# Reading a minibinder interface on a Knr4/Smi1-like domain

The surface this binder covered, on a Knr4/Smi1-like domain-containing protein, was a patchwork of strands and loops, with exposed hydrophobic side chains bordered by charged ones. The 69-residue helical minibinder lay across it, mainly through its first two helices. All structures and outcomes here came from a predictive model, with nothing measured in an assay.

Target sequence: MTERWIKPLRGGWADKTVCDAIEAWEESSGIRLPEDYRAFMTRYNGGRVYPLMFTHTAREPGDAPNPTEHFVDPINDWDRVVTWRAELGDRLPKQCLVIGRDPGLIELILSLRPDDHGHVYSWVHNLGGAWSSSENDYLCRQAPSFRAFIEGLFENEDKDGHDYWDMQPREEEACRLEF

Starting binder: GKLTDEQIKKIVKYVVDEYFEMSEDPKSPGYRKLFFKSVNIPIDLILKRNPEKTREELLQMFKEEFNKQ

Here is the predicted structure of the unmutated complex.
């Protein structure tokens, strides 16, 4: 079992400004973040995690499941969460946040809706389609919580003789992921 | 509907630009390899609309855009 690590984004770890921004957002929106995600964000403010791989299972009604492997890059800092929420607008339900990405047009969605509060999904950003669009971009449920999502990430098994995907601890660049 | 060549170029540029904006080390061999696996999703979406295109030519477009960075 590979230990779990996190590297800071260019803005660094969370500070008081980030914590205050999240609190203000919860107050103005009337929406509470799940405790595990809030704990992660108030400690790290996003980051590059390792292990980093997840599976997205694309399917249309009637199709056989077709799982593909993808990578988190990154878990978004709070400013990016707010920016992506605004950019996606009505394409996502209002009580959902974009908390991370795979660069192949996959968004990682945290639900804040009463019925599935804290669930994490992956969603293919179908060239302008909406979440519930009939245009084939279905949600893939990743985990019932953010913590479960992080704990479900697996290692990149492509080991073509190089350690180029290496977040092994050089202590000045990464720390153990605990939240 | 079918995408124009201009629309395809904009999609390719958008995907590559977003990757370079967000990734901390976009040119490292590991990240680069994973990125080019992930572009199969936008390629599949384009091919669905434009079946006359080939995966190889679309992948080449992503490589060329990547190398402009």
């Amino acid at each position: 079992m590979t230990e779990r690590w996190i590297k800071p984004l260019r803005g660094g770890w969370a500070d008081k400004t980030v914590c205050d921004a999240i609190e203000a957002w919860e107050e103005s929106s009337g929406i509470r973040l799940p405790e595990d995600y809030r704990a992660f964000m108030t400690r790290y403010n996003g980051g590059r995690v390792y292990p980093l791989m997840f599976t997205h299972t694309a399917r249309e009604p009637g199709d056989a499941p077709n799982p593909t492997e993808h990578f988190v890059d990154p878990i978004n800092d709070w400013d990016r969460v707010v920016t992506w929420r605004a950019e996606l607008g009505d394409r996502l339900p209002k009580q959902c946040l974009v908390i991370g990405r795979d660069p192949g047009l996959i968004e990682l969605i945290l639900s804040l809706r009463p019925d599935d509060h804290g669930h994490v999904y992956s969603w293919v950003h179908n060239l302008g389609g909406a979440w519930s669009s009939s245009e084939n971009d279905y949600l893939c449920r990743q985990a019932p919580s953010f913590r479960a999502f992080i704990e479900g990430l697996f290692e990149n098994e492509d080991k073509d003789g190089h350690d180029y995907w290496d977040m092994q601890p050089r202590e000045e660049e990464a720390c153990r992921l605990e939240f | 509907g079918k995408l124009t060549d201009e629309q395809i170029k904009k999609i390719v540029k958008y995907v590559v630009d977003e990757y370079f904006e967000m990734s901390e080390d976009p040119k490292s061999p590991g990240y680069r390899k994973l990125f080019f696996k992930s572009v199969n999703i936008p390629i599949d979406l384009i091919l669905k609309r434009n079946p006359e295109k080939t995966r190889e030519e679309l992948l080449q477009m992503f490589k060329e855009e990547f190398n402009k960075q």

Each step altered the running best and was compared with it.

## Helix 2 and the surrounding helices

Step 1 made Gly30→Arg + Ser38→Gly in the binder's helix 2. Gly30 had no regular partner, while Ser38 hydrogen-bonded to target Asp102. The pair was predicted to diminish binding severely. The model could no longer place the binder with confidence, so there were no new contacts to interpret. Glycine cannot make the serine's side-chain bond and tends to weaken helices, but the arginine may also have contributed.

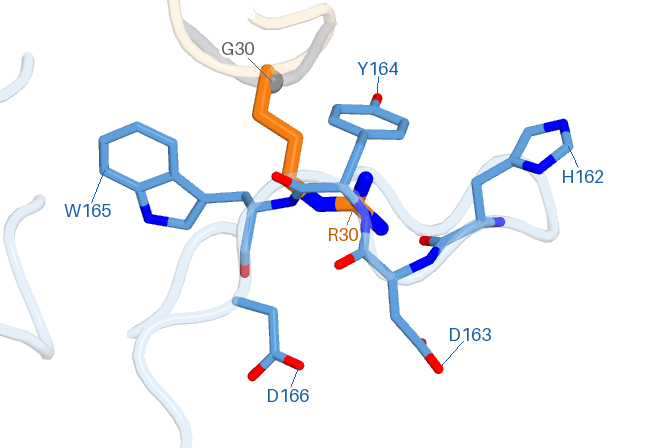
Gly30→Arg, overlaid on the earlier design's pose near target Asp163, Tyr164, Trp165 and Asp166, with the old side chain gray, the new one orange and target residues blue. Throughout, dashed lines are the polar contacts of just the one model drawn; the text counts only contacts that most of the models share.

Step 2 tried Lys63→Tyr in binder helix 3, where the lysine had no lasting contact with the target. Predicted affinity was essentially unchanged. The tyrosine found no partner either, as suits a position outside the interface.

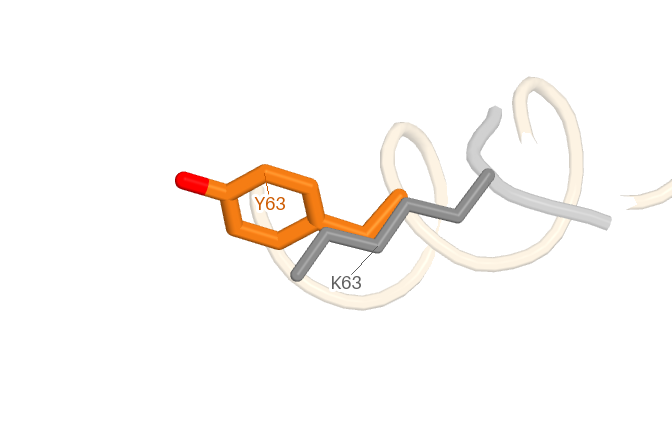
Lys63→Tyr, with no target residue near enough to draw.

Step 3 was Ile41→Val in binder helix 2. The isoleucine rested against target His70, Gly104, Ile106 and Val124. This substitution was predicted to boost binding and became the running best. Valine, smaller by one carbon, kept only Gly104 and Val124. Since fewer contacts did better, the isoleucine may have fitted awkwardly.

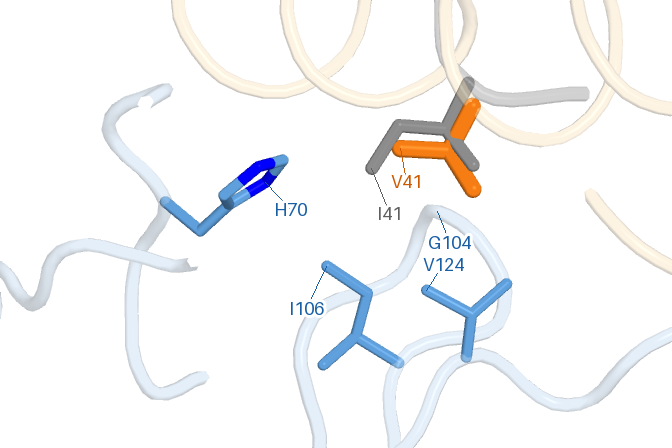
Ile41→Val among target His70, Gly104, Ile106 and Val124.

In step 4, Val15→Ile changed a binder helix 1 residue that leaned on target Leu105. It was predicted to be tolerated, without a gain, and Val15 stayed. Isoleucine touched the same leucine, so its extra carbon apparently added little.

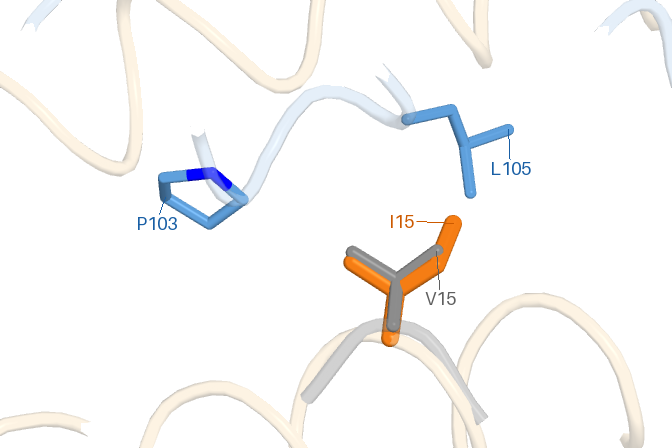
Val15→Ile beside target Pro103 and Leu105.

Step 5 combined Gly30→Asn + Lys33→Val. In the running best, the backbone of binder Gly30 hydrogen-bonded to target Asp166, and binder Lys33 formed a salt bridge with target Asp158. The variant came out behind in the prediction. Asn30 only brushed the target's Asp163–Asp166 stretch, and Val33 grazed Asp158. Removing a positive charge beside an acidic loop was a plausible cost, though the two substitutions were not separated.

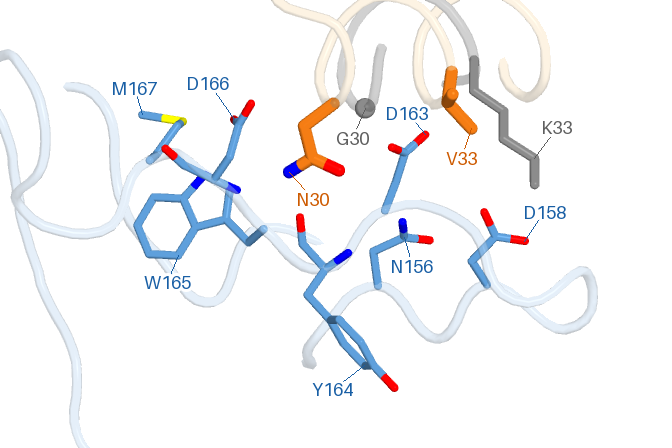
Gly30→Asn + Lys33→Val near target Asn156, Asp158 and the stretch from Asp163 to Met167.

## The hydrophobic face and its edges

Step 6 made Val41→Leu, replacing a binder side chain that sat against target Gly104 and Val124. Predicted affinity was higher, and Leu41 was carried forward. Leucine reached target Thr68, His70 and Ile106, while binder Leu3 and Ile11 picked up target Trp131. Leucine and isoleucine are isomers, yet they fell on opposite sides of valine, which pointed to shape over size. Branching farther from the backbone probably suited both this site and the helix.

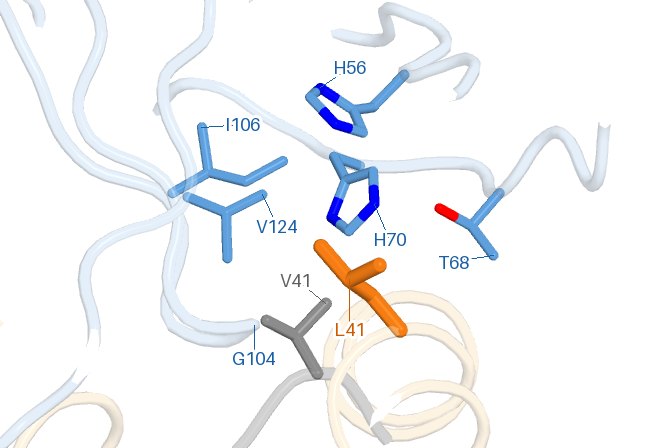
Val41→Leu amid target His56, Thr68, His70, Gly104, Ile106 and Val124.

Step 7 paired Ile11→Ala + Phe35→Trp. Binder Ile11, in helix 1, lay against target Trp131, and binder Phe35, in helix 2, against target Pro103. By the model, this variant was less likely to bind. Ala11 lost touch with the target, Trp35 merely skimmed target Phe71 and Pro103, and the binder settled differently, its Tyr14 leaving target Leu105 and Leu127. The larger ring may have been hard to accommodate, or the alanine may have left a gap.

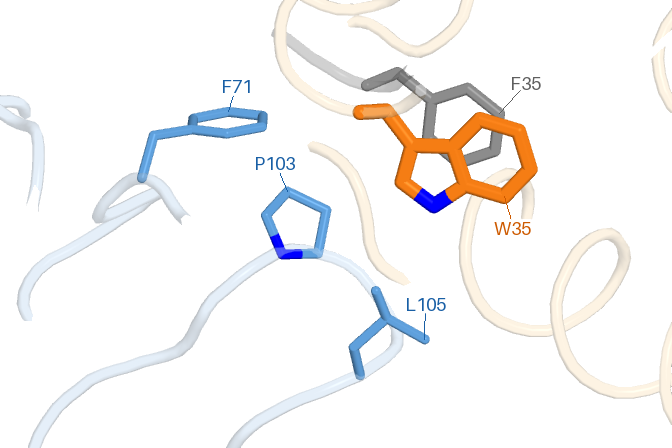
Phe35→Trp near target Phe71, Pro103 and Leu105.

Step 8 tested Met22→Gln in binder helix 1, where methionine contacted target Pro103. The prediction hardly moved, and Met22 was kept. Glutamine made only glancing contact with target Trp84 and Arg101, and binder Leu3 and Ile11 let go of target Trp131. Neither the methionine's packing nor the Trp131 contacts therefore seemed essential.

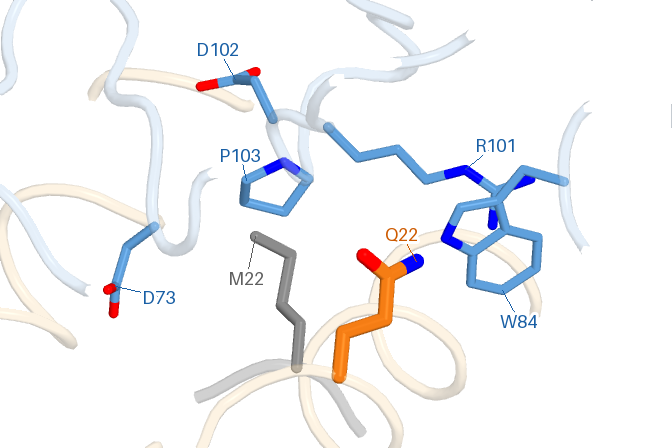
Met22→Gln near target Trp84, Arg101 and Pro103.

Step 9 introduced Lys33→Gly + Leu41→Ile. Binder Lys33 was salt-bridged to target Asp158 and Asp160, and binder Leu41 nestled against target Thr68, His70 and Ile106. Predicted affinity was much lower. Gly33 held no contact, and Ile41 lay against target His70, Gly104 and Val124. Both probably hurt, since isoleucine had already trailed at this position, and glycine removed the charge pairing while making the helix more flexible.

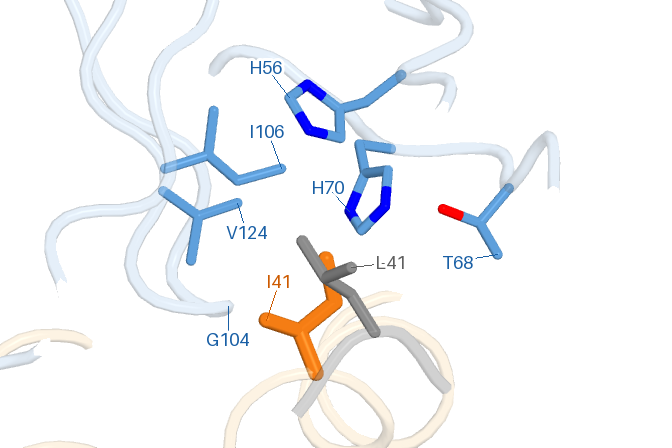
Leu41→Ile with target His56, Thr68, His70, Gly104, Ile106 and Val124.

## Polar contacts, from the center to the rim

Step 10 brought Glu18→Asp + Asn40→Glu. Binder Glu18, in helix 1, paired with target Arg101, while binder Asn40, in helix 2, lightly touched target Thr68. The combination was predicted to be damaging. Asp18 kept the salt bridge and Glu40 still only grazed Thr68, so these contacts did not explain the decline. The shorter acid may have tugged helix 1 out of place, or the added negative charge may have been unwelcome near target Glu69.

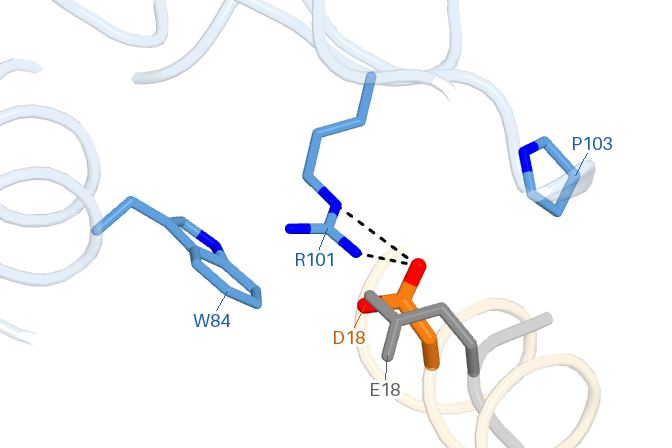
Glu18→Asp near target Trp84, Arg101 and Pro103.

Step 11 made Ser38→Trp alone, at the binder serine that hydrogen-bonded to target Asp102. It fell far behind in the prediction. Tryptophan still bonded to Asp102, added a hydrogen bond to target His70 and pressed against target Gly104 and Leu105, but binder Tyr19 lost target Phe71. The likely reading was that a bulky ring in a snug site disturbed the surrounding fit, outweighing its own contacts.

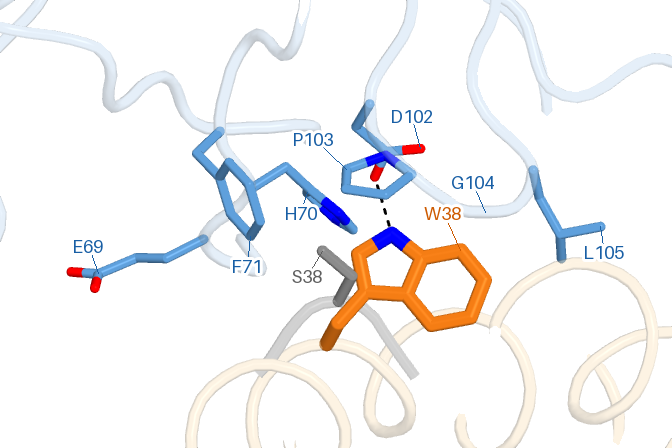
Ser38→Trp beside target His70, Phe71 and the Asp102–Leu105 loop.

Step 12 used Ser38→Tyr + Pro42→Tyr. Binder Ser38 had its bond to target Asp102, and binder Pro42 sat one helical turn along, against target Gly104 and Leu105. The model made binding far less likely. Tyr38 spread over target Glu69, His70, Phe71 and Asp102, Tyr42 bonded to target Asn126 and the backbone of Gly104 and Leu105, and the binder moved on the surface. Crowding at 38 would agree with the tryptophan result, although Tyr42's share remained unknown.

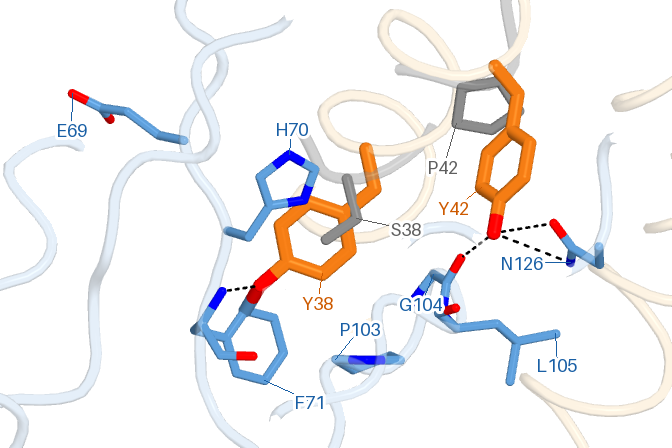
Ser38→Tyr + Pro42→Tyr near target His70, Phe71, Gly104, Leu105 and Asn126.

Step 13 was Glu24→Asp, in the loop between the binder's first two helices, where glutamate formed a salt bridge with target Arg48. The variant came out level in the prediction and was not adopted. Aspartate kept Arg48 and also paired with target Lys7. Either acid seemed to serve this basic patch, perhaps because a loop can adjust to side-chain length.

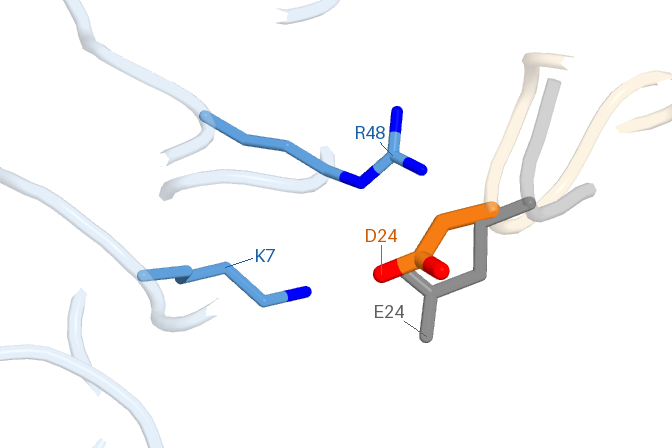
Glu24→Asp facing target Lys7 and Arg48.

Step 14 tried Arg49→Met in binder helix 2. The arginine bonded to the backbone of target Ala130, lay along Trp131 and paired with Glu135. The substitution was predicted to be neutral, and Arg49 remained. Methionine kept none of those contacts, which suggested they were worth little, as often happens at a rim where water competes for polar groups.

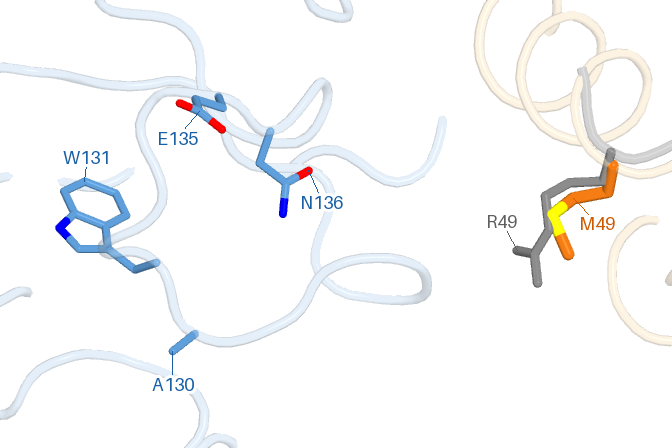
Arg49→Met near target Ala130, Trp131, Glu135 and Asn136.

## Around target Phe71 and Pro103

Step 15 joined Tyr31→Lys + Phe35→Leu in binder helix 2. Tyr31 lay against target Asp73 and Phe35 against target Pro103. Together they were predicted to be advantageous, and both entered the running best. Lys31 formed a salt bridge with Asp73 and ran along target Phe71, while Leu35 retained Pro103. Farther along the helix, binder Leu45 regained target Leu127 and binder Lys48 regained target Asp137. Lysine suits an acid beside an aromatic ring, offering a charged tip on a hydrocarbon stem, and leucine may have let the helix seat better. Neither was tested alone.

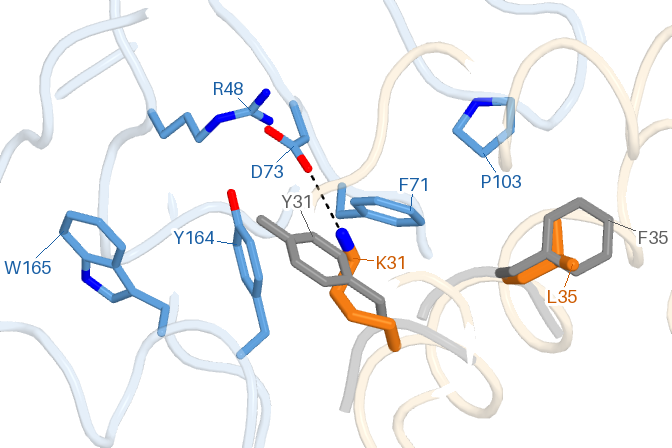
Tyr31→Lys + Phe35→Leu near target Arg48, Phe71, Asp73 and Pro103.

Step 16 made Met22→Ser + Leu41→Ile. Binder Met22 now touched target Arg101 and Pro103, and binder Leu41 touched target His56, Thr68, His70 and Ile106. The pair was predicted to diminish binding sharply. Ser22 made a backbone hydrogen bond with target Arg48, Ile41 contacted only target Val124, and binder Lys31 lost target Phe71. Isoleucine was again a likely cause. Serine may have added to the loss by being too short, since the longer glutamine had been tolerated.

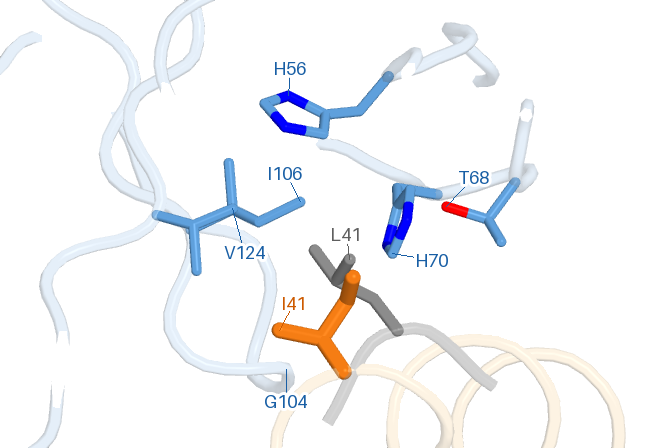
Leu41→Ile in the site formed by target His56, Thr68, His70, Gly104, Ile106 and Val124.

## What this surface asked of a binder

The best design overall came from step 15, differing from the start by Tyr31→Lys + Phe35→Leu + Ile41→Leu. It came out far ahead of the start in the prediction, with a confidently modelled interface.

Final binder: GKLTDEQIKKIVKYVVDEYFEMSEDPKSPGKRKLLFKSVNLPIDLILKRNPEKTREELLQMFKEEFNKQ

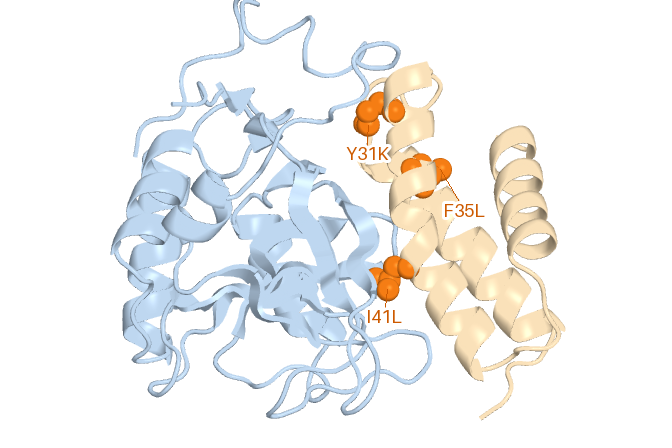
The whole final complex, with the target pale blue, the binder pale orange and the side chains that differ from the start as orange spheres.

The clearest preferences lay in binder helix 2. At 41, facing target His56, Thr68, His70 and Ile106, the predictions favored leucine over valine, and valine over isoleucine. At 38 they favored the small serine, bonded to target Asp102. They also favored, as a pair, lysine at 31 for target Asp73 and leucine at 35 for target Pro103.

Around this center, the favored design covered target Leu105 with binder Tyr14, Val15 and Pro42, and target Phe71 with binder Tyr19 and Leu34. It matched charges too, with binder Glu18 meeting target Arg101, an acid at binder 24 meeting target Lys7 and Arg48, and binder Lys33 meeting target Asp158. Binder positions 15, 22, 24, 49 and 63 each accepted a substitution with little predicted effect.

The predictions argued most directly against isoleucine at binder 41 and a bulky ring at 38. With less certainty, because these came only in pairs, they disfavored glycine at 38, tryptophan at 35, replacing Gly30 and removing the charge at 33. Overall, they favored side chains of the right shape and charge over those that simply touched more of the target.